Q: How does a binder grip a surface where greasy leucines and a methionine lie among charged side chains? The target is a PIN domain-containing protein from Leptospira: MKVYLSASFLVPLLQSDKKETIKNLLLTSIDSNTRFFTSVYSIHLVFTILGVVSAEKKKMILRNLEDLTDQIFPISMNEIRSELLLSEGLGLEQVSALNEGMDVFYHYGKDEFLNHPLLKIRNFLRETN

The starting minibinder has 79 residues: SLKEKKILLERMAKRVDLADMADYLQERLRELKEKGEDNSDMGKKIKAMIRKQSYGIESRLELSDYEEIIKEYKELVAQ

A: It has to cover the hydrophobic patches while accommodating the charges, here mainly with its first helix. All structures and outcomes are computed predictions, with no laboratory measurement behind them. Each variant mutates the template, the best binder so far.

Q: Compared with the template, does lysine 44 to arginine with arginine 51 to glutamate improve binding?

A: No, predicted binding is on a par. Both positions lie in the second helix, without steady target contact before or after. The template stays.

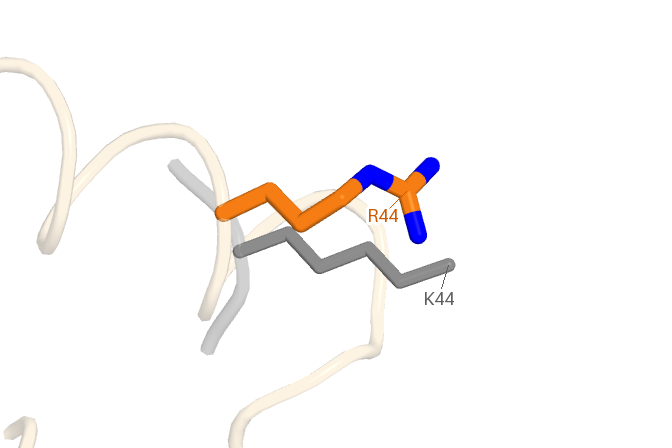
Binder lysine 44 to arginine, old side chain gray and new orange; target residues, blue in close-ups, are too distant to appear. In every panel, a dashed line is a polar contact in that particular model; some don't hold up in repeat predictions, and the text doesn't count them.

Q: Would you expect leucine 9 to phenylalanine, glutamate 10 to asparagine and valine 16 to proline to loosen the hold?

A: Yes, the modelled hold loosens greatly, leaving no reliable pose. In the template, Leu9 rests against target Leu26 and Leu27, Glu10 grazes target Lys23, and Val16 nestles between target Leu14 and Met60. Proline may disrupt the first helix, though its effect isn't isolated.

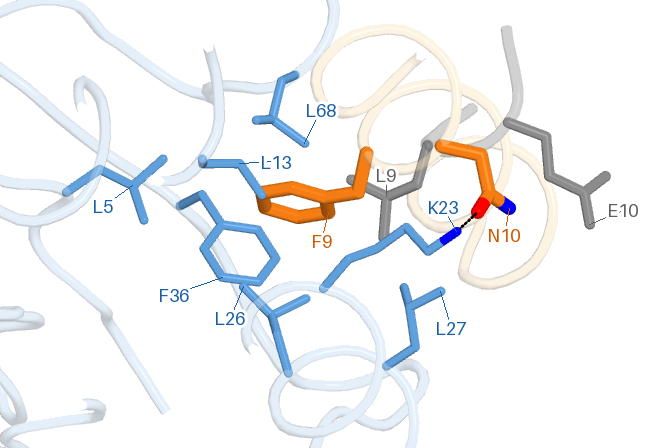
Leucine 9 to phenylalanine and glutamate 10 to asparagine, with target Lys23, Leu26 and Leu27.

Q: Before I order lysine 5 to glycine, leucine 9 to phenylalanine and arginine 15 to proline, does that combination hurt?

A: Yes, predicted binding suffers badly. Binder Lys5 normally hydrogen-bonds to the target backbone at Ser32 and Thr34, while binder Arg15 pairs with target Asp67. The variant cannot be placed confidently, perhaps because glycine and proline remove those side chains and destabilize the helix.

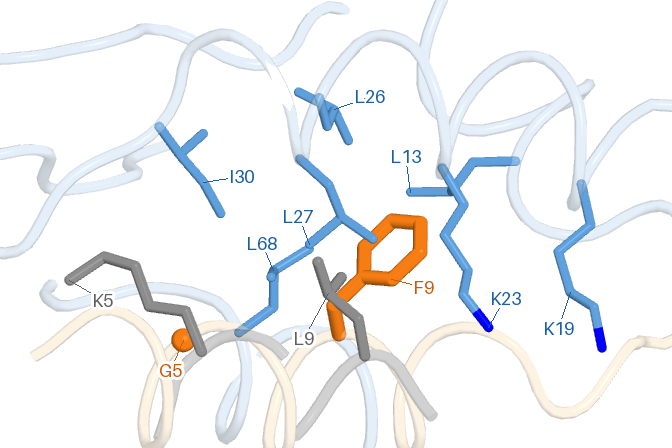
Leucine 9 to phenylalanine and lysine 5 to glycine, with target Leu26, Leu27 and Ile30.

Q: Is valine 16 to methionine, aspartate 20 to threonine and glutamine 53 to arginine a gain-of-binding variant?

A: No, it is predicted to lose binding. Binder Met16 reaches target Ile61 but abandons Leu14, Gln15, Ser16 and Lys19. Binder Thr20 offers target Lys57 a hydrogen bond in place of a salt bridge. A new bridge from binder Arg53 to target Glu56 apparently cannot compensate.

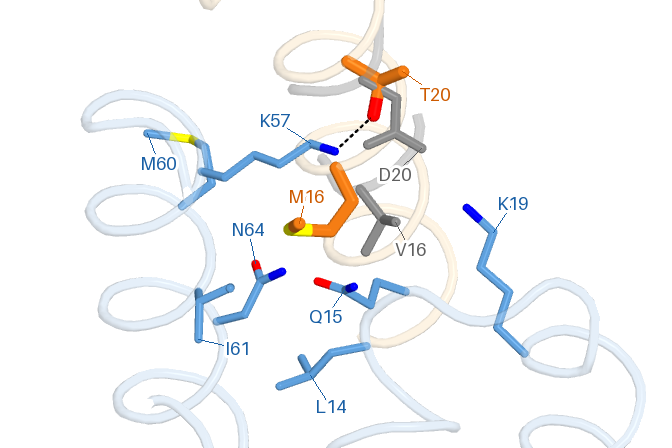
Valine 16 to methionine and aspartate 20 to threonine, with target Leu14, Lys57 and Met60.

Q: Does leucine 2 to tyrosine, with valine 16 to tyrosine and aspartate 20 to asparagine, improve or worsen binding?

A: It sharply worsens predicted binding, and no trustworthy pose emerges. The template's Leu2 lies against target Ile30 and Asp31. Aromatic rings may crowd that spot or the valine's, and asparagine lacks the charge that attracts target Lys57.

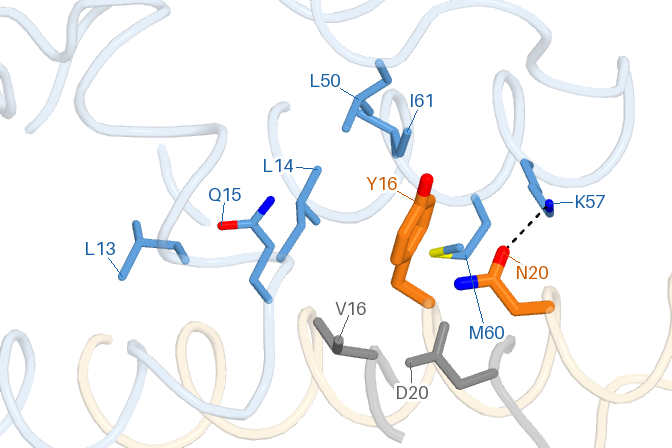
Valine 16 to tyrosine and aspartate 20 to asparagine, with target Leu14, Lys57 and Met60.

Q: Should I prioritize lysine 6 to tyrosine with arginine 15 to lysine?

A: No, expected binding falls steeply. The template's Lys6 leans on target Leu27, and its Arg15 engages both target Asn64 and Asp67. Lysine keeps the charge but may not manage both polar contacts. With the pose uncertain, either mutation could be responsible.

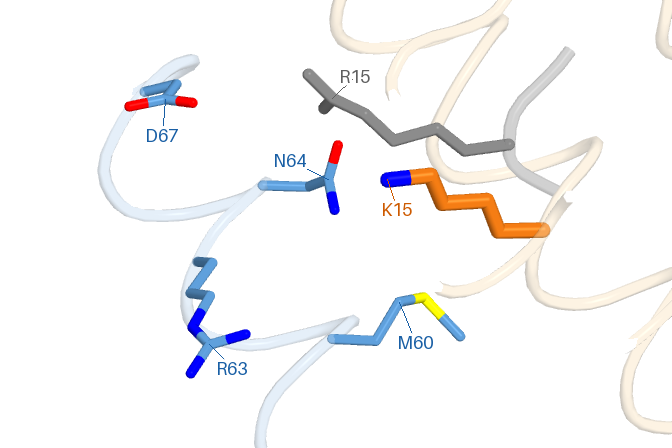
Arginine 15 to lysine, with target Arg63, Asn64 and Asp67.

Q: Does combining valine 16 to tryptophan, aspartate 17 to tryptophan and glutamine 53 to lysine improve on the template?

A: No, computed binding declines greatly. Binder Trp16 keeps most of valine's neighbors, and binder Lys53 pairs with target Glu56, but position 17 loses its salt bridge to target Lys19. Binder Arg15 also stops packing against target Asn64, suggesting that the added bulk shifts the helix.

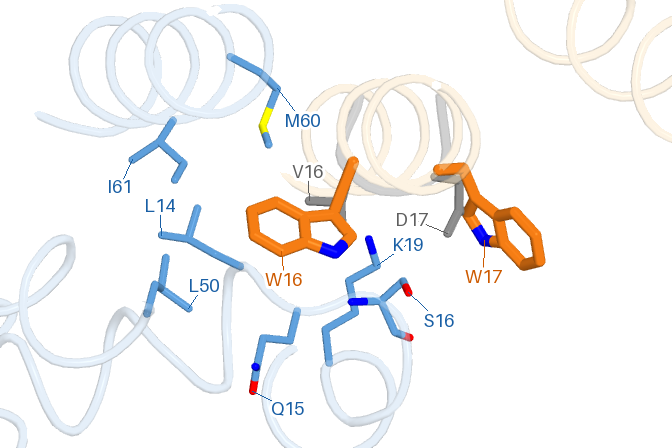
Valine 16 and aspartate 17 to tryptophan, with target Leu14, Lys19 and Met60.

Q: Would alanine 13 to serine, arginine 15 to lysine and aspartate 23 to isoleucine loosen the hold?

A: Yes, drastically in the prediction, with no dependable pose. The template's Ala13 touches target Lys19, and its Asp23 bonds with target Ser54 and Lys57. Isoleucine cannot make those polar bonds, which may compound the change at position 15.

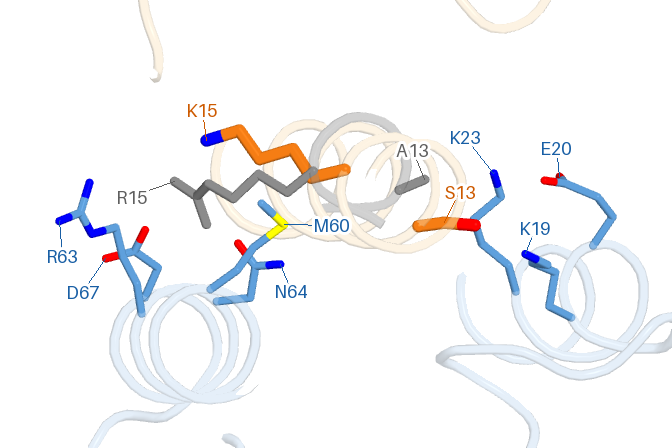
Arginine 15 to lysine and alanine 13 to serine, with target Lys19, Asn64 and Asp67.

Q: Before valine 16 to leucine with aspartate 17 to threonine goes on the order sheet, does it hurt?

A: Yes, modelled binding suffers severely. Binder Leu16 trades target Gln15, Ser16 and Lys19 for Lys57 and Ile61. Binder Thr17 loses the salt bridge, and binder Asp20 no longer bonds to target Ser16. Even modest extra length at position 16 may fit poorly.

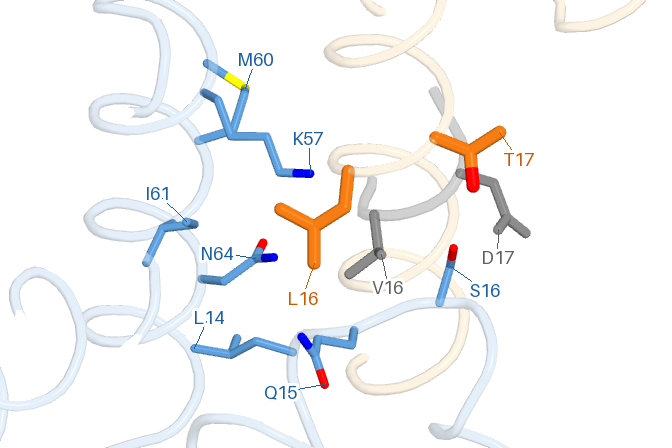
Valine 16 to leucine and aspartate 17 to threonine, with target Ser16, Lys57 and Ile61.

Q: Should leucine 8 to valine with arginine 15 to methionine count as gain-of-binding?

A: Yes, it gains predicted binding and becomes the template. Binder Val8 adds contact with target Leu68. Binder Met15 gives up target Asn64 and Asp67 for Met60, and escapes the like charge of target Arg63. Hydrophobic packing plausibly repays the lost polar bonds.

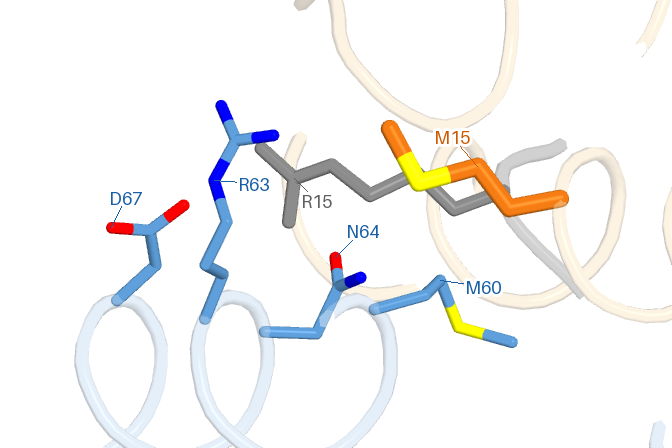
Arginine 15 to methionine, with target Met60, Arg63 and Asp67.

Q: Does valine 8 to leucine with lysine 14 to tyrosine improve or worsen binding?

A: Neither; the prediction looks neutral, so the template stays. Binder Leu8 touches target Asp67 but drops Leu68, while position 14 has no steady contact either way. Position 8 seems to tolerate both sizes.

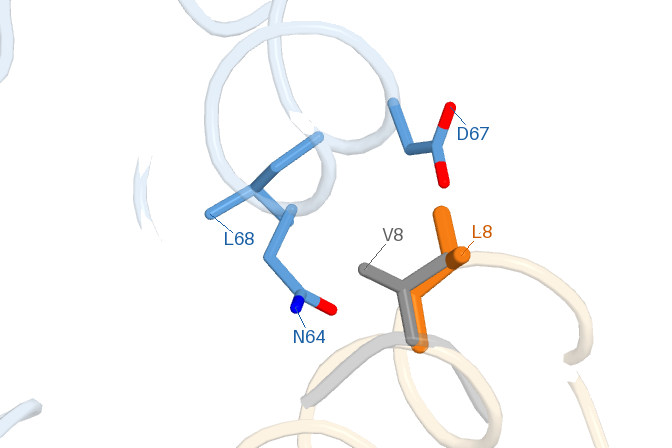
Valine 8 to leucine, with target Asn64, Asp67 and Leu68.

Q: Should I prioritize methionine 15 to arginine with aspartate 17 to tyrosine?

A: Yes, expected binding rises, and both mutations carry forward. Binder Arg15 regains target Asn64 and Asp67, while binder Tyr17 only brushes target Lys19, forfeiting the salt bridge. The restored bonds may help, but an earlier variant improves while losing them, so contacts don't fully explain this.

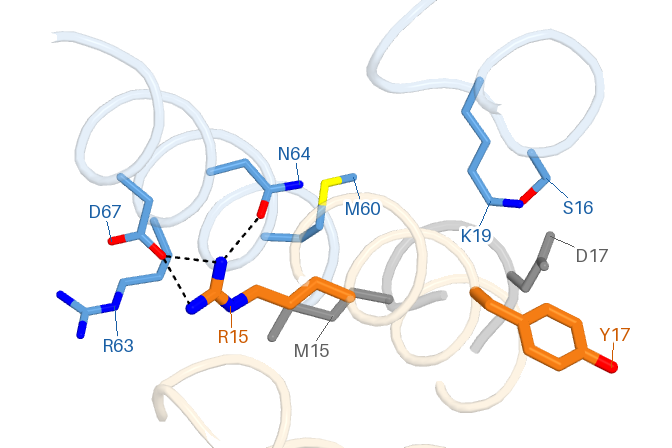
Methionine 15 to arginine and aspartate 17 to tyrosine, with target Lys19, Asn64 and Asp67.

Q: Does aspartate 38 to glutamate with glutamate 58 to aspartate bind better than this template?

A: No, predicted binding declines sharply. Binder position 38, in a loop, has no steady contact either way. Glu58, in the binder's second helix, bridges to target Lys59 and shares a backbone hydrogen bond with target Arg63. Aspartate merely skims that arginine, probably because it is too short.

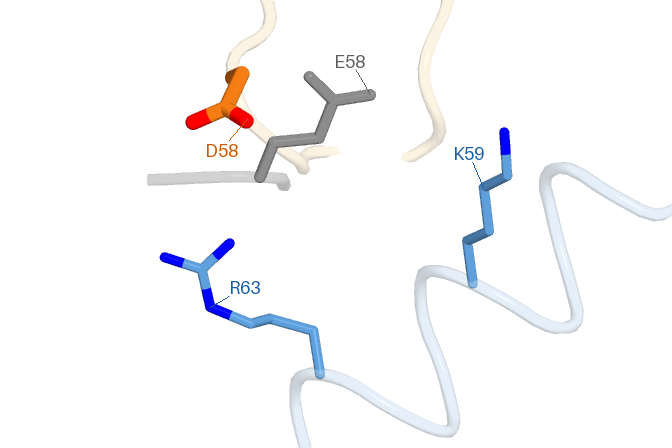
Glutamate 58 to aspartate, with target Lys59 and Arg63.

Q: Would you expect valine 8 to leucine, tyrosine 17 to aspartate and tyrosine 24 to aspartate to loosen the hold?

A: No, the modelled hold tightens, making this the template. Binder position 8 moves from target Asp67 to Leu68, a natural partner for leucine, and binder Asp17 recovers its bridge to target Lys19. Position 24 makes no lasting target contact with either side chain.

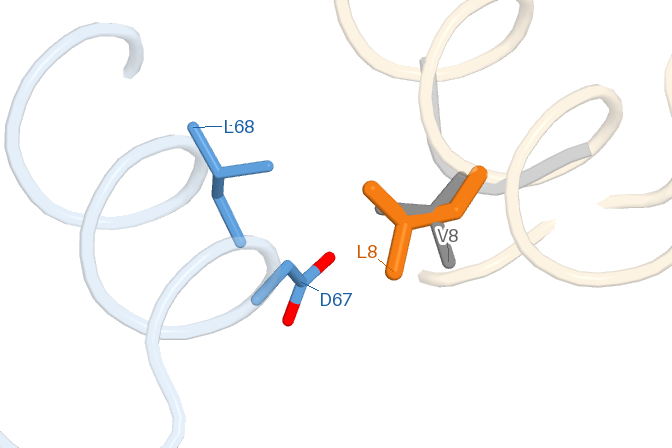
Valine 8 to leucine, with target Asp67 and Leu68.

Q: If I order methionine 12 to threonine, arginine 15 to tyrosine and valine 16 to glutamate, does binding suffer?

A: Yes, it is predicted to suffer heavily, with no credible pose. The template's Met12 covers target Leu13, Asn64 and Leu68. Shrinking it, removing the bridge to target Asp67 and putting a charge beside target Leu14 could each contribute.

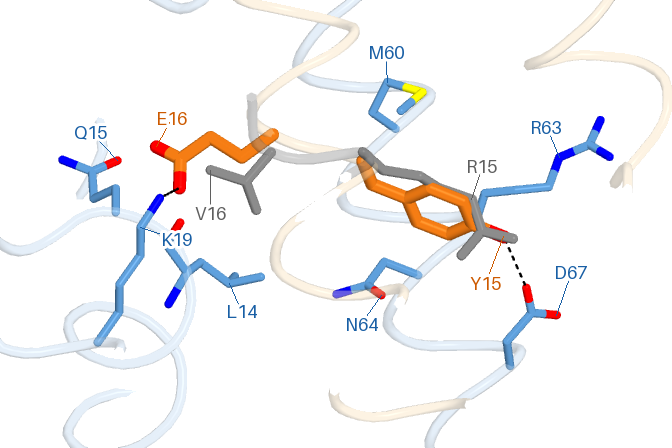
Valine 16 to glutamate and arginine 15 to tyrosine, with target Leu14, Met60 and Asp67.

Q: Is arginine 15 to glutamate with serine 54 to arginine a gain-of-binding variant?

A: No, the computed loss is large. Binder Glu15 pairs with target Arg63 instead of Asp67, and binder Arg54 turns a hydrogen bond with target Glu56 into a salt bridge. However, binder Met12 loses target Leu68 and its backbone bond to target Asn64, which may outweigh the new pairings.

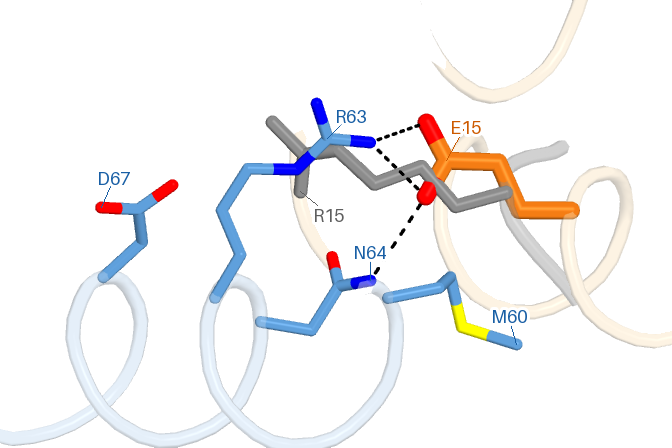
Arginine 15 to glutamate, with target Arg63, Asn64 and Asp67.

Q: Which design is best overall?

A: The current template: SLKEKKILLERMAKRVDLADMADDLQERLRELKEKGEDNSDMGKKIKAMIRKQSYGIESRLELSDYEEIIKEYKELVAQ

Its predicted binding is far better than the start's, yet the other accepted mutations have all reverted, leaving only tyrosine 24 to aspartate. That residue has no steady target contact, so its benefit is presumably indirect.

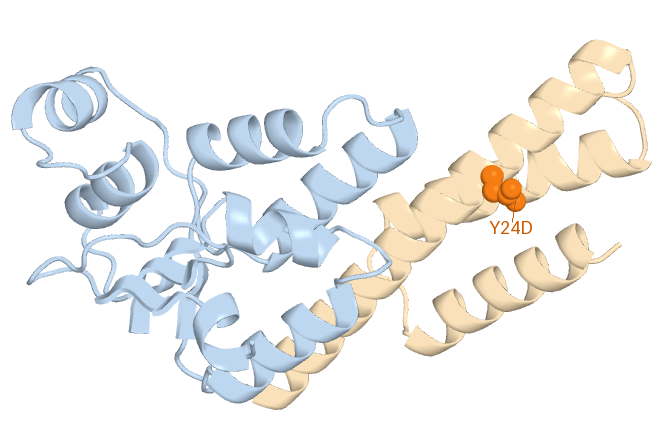
The final complex, target pale blue and binder pale orange, with tyrosine 24 to aspartate as orange spheres.

Q: What does this target want from a binder?

A: The predictions favor a first helix with hydrophobic Leu2, Leu9 and Met12, leucine or valine at 8, and compact Val16. Around these, binder Lys5 bonds to the target backbone, and binder Asp17, Asp20 and Asp23 meet target lysines, although the bridge at 17 is dispensable in one improved variant. Position 15 suits arginine or methionine, depending on context. Elsewhere on the binder, they favor Asp24 and glutamate's reach at 58.

They disfavor variants with proline in the first helix, larger or charged residues at 16, or lysine, tyrosine or glutamate at 15, though each of those comes with other mutations. An added salt bridge is no guarantee of better predicted binding.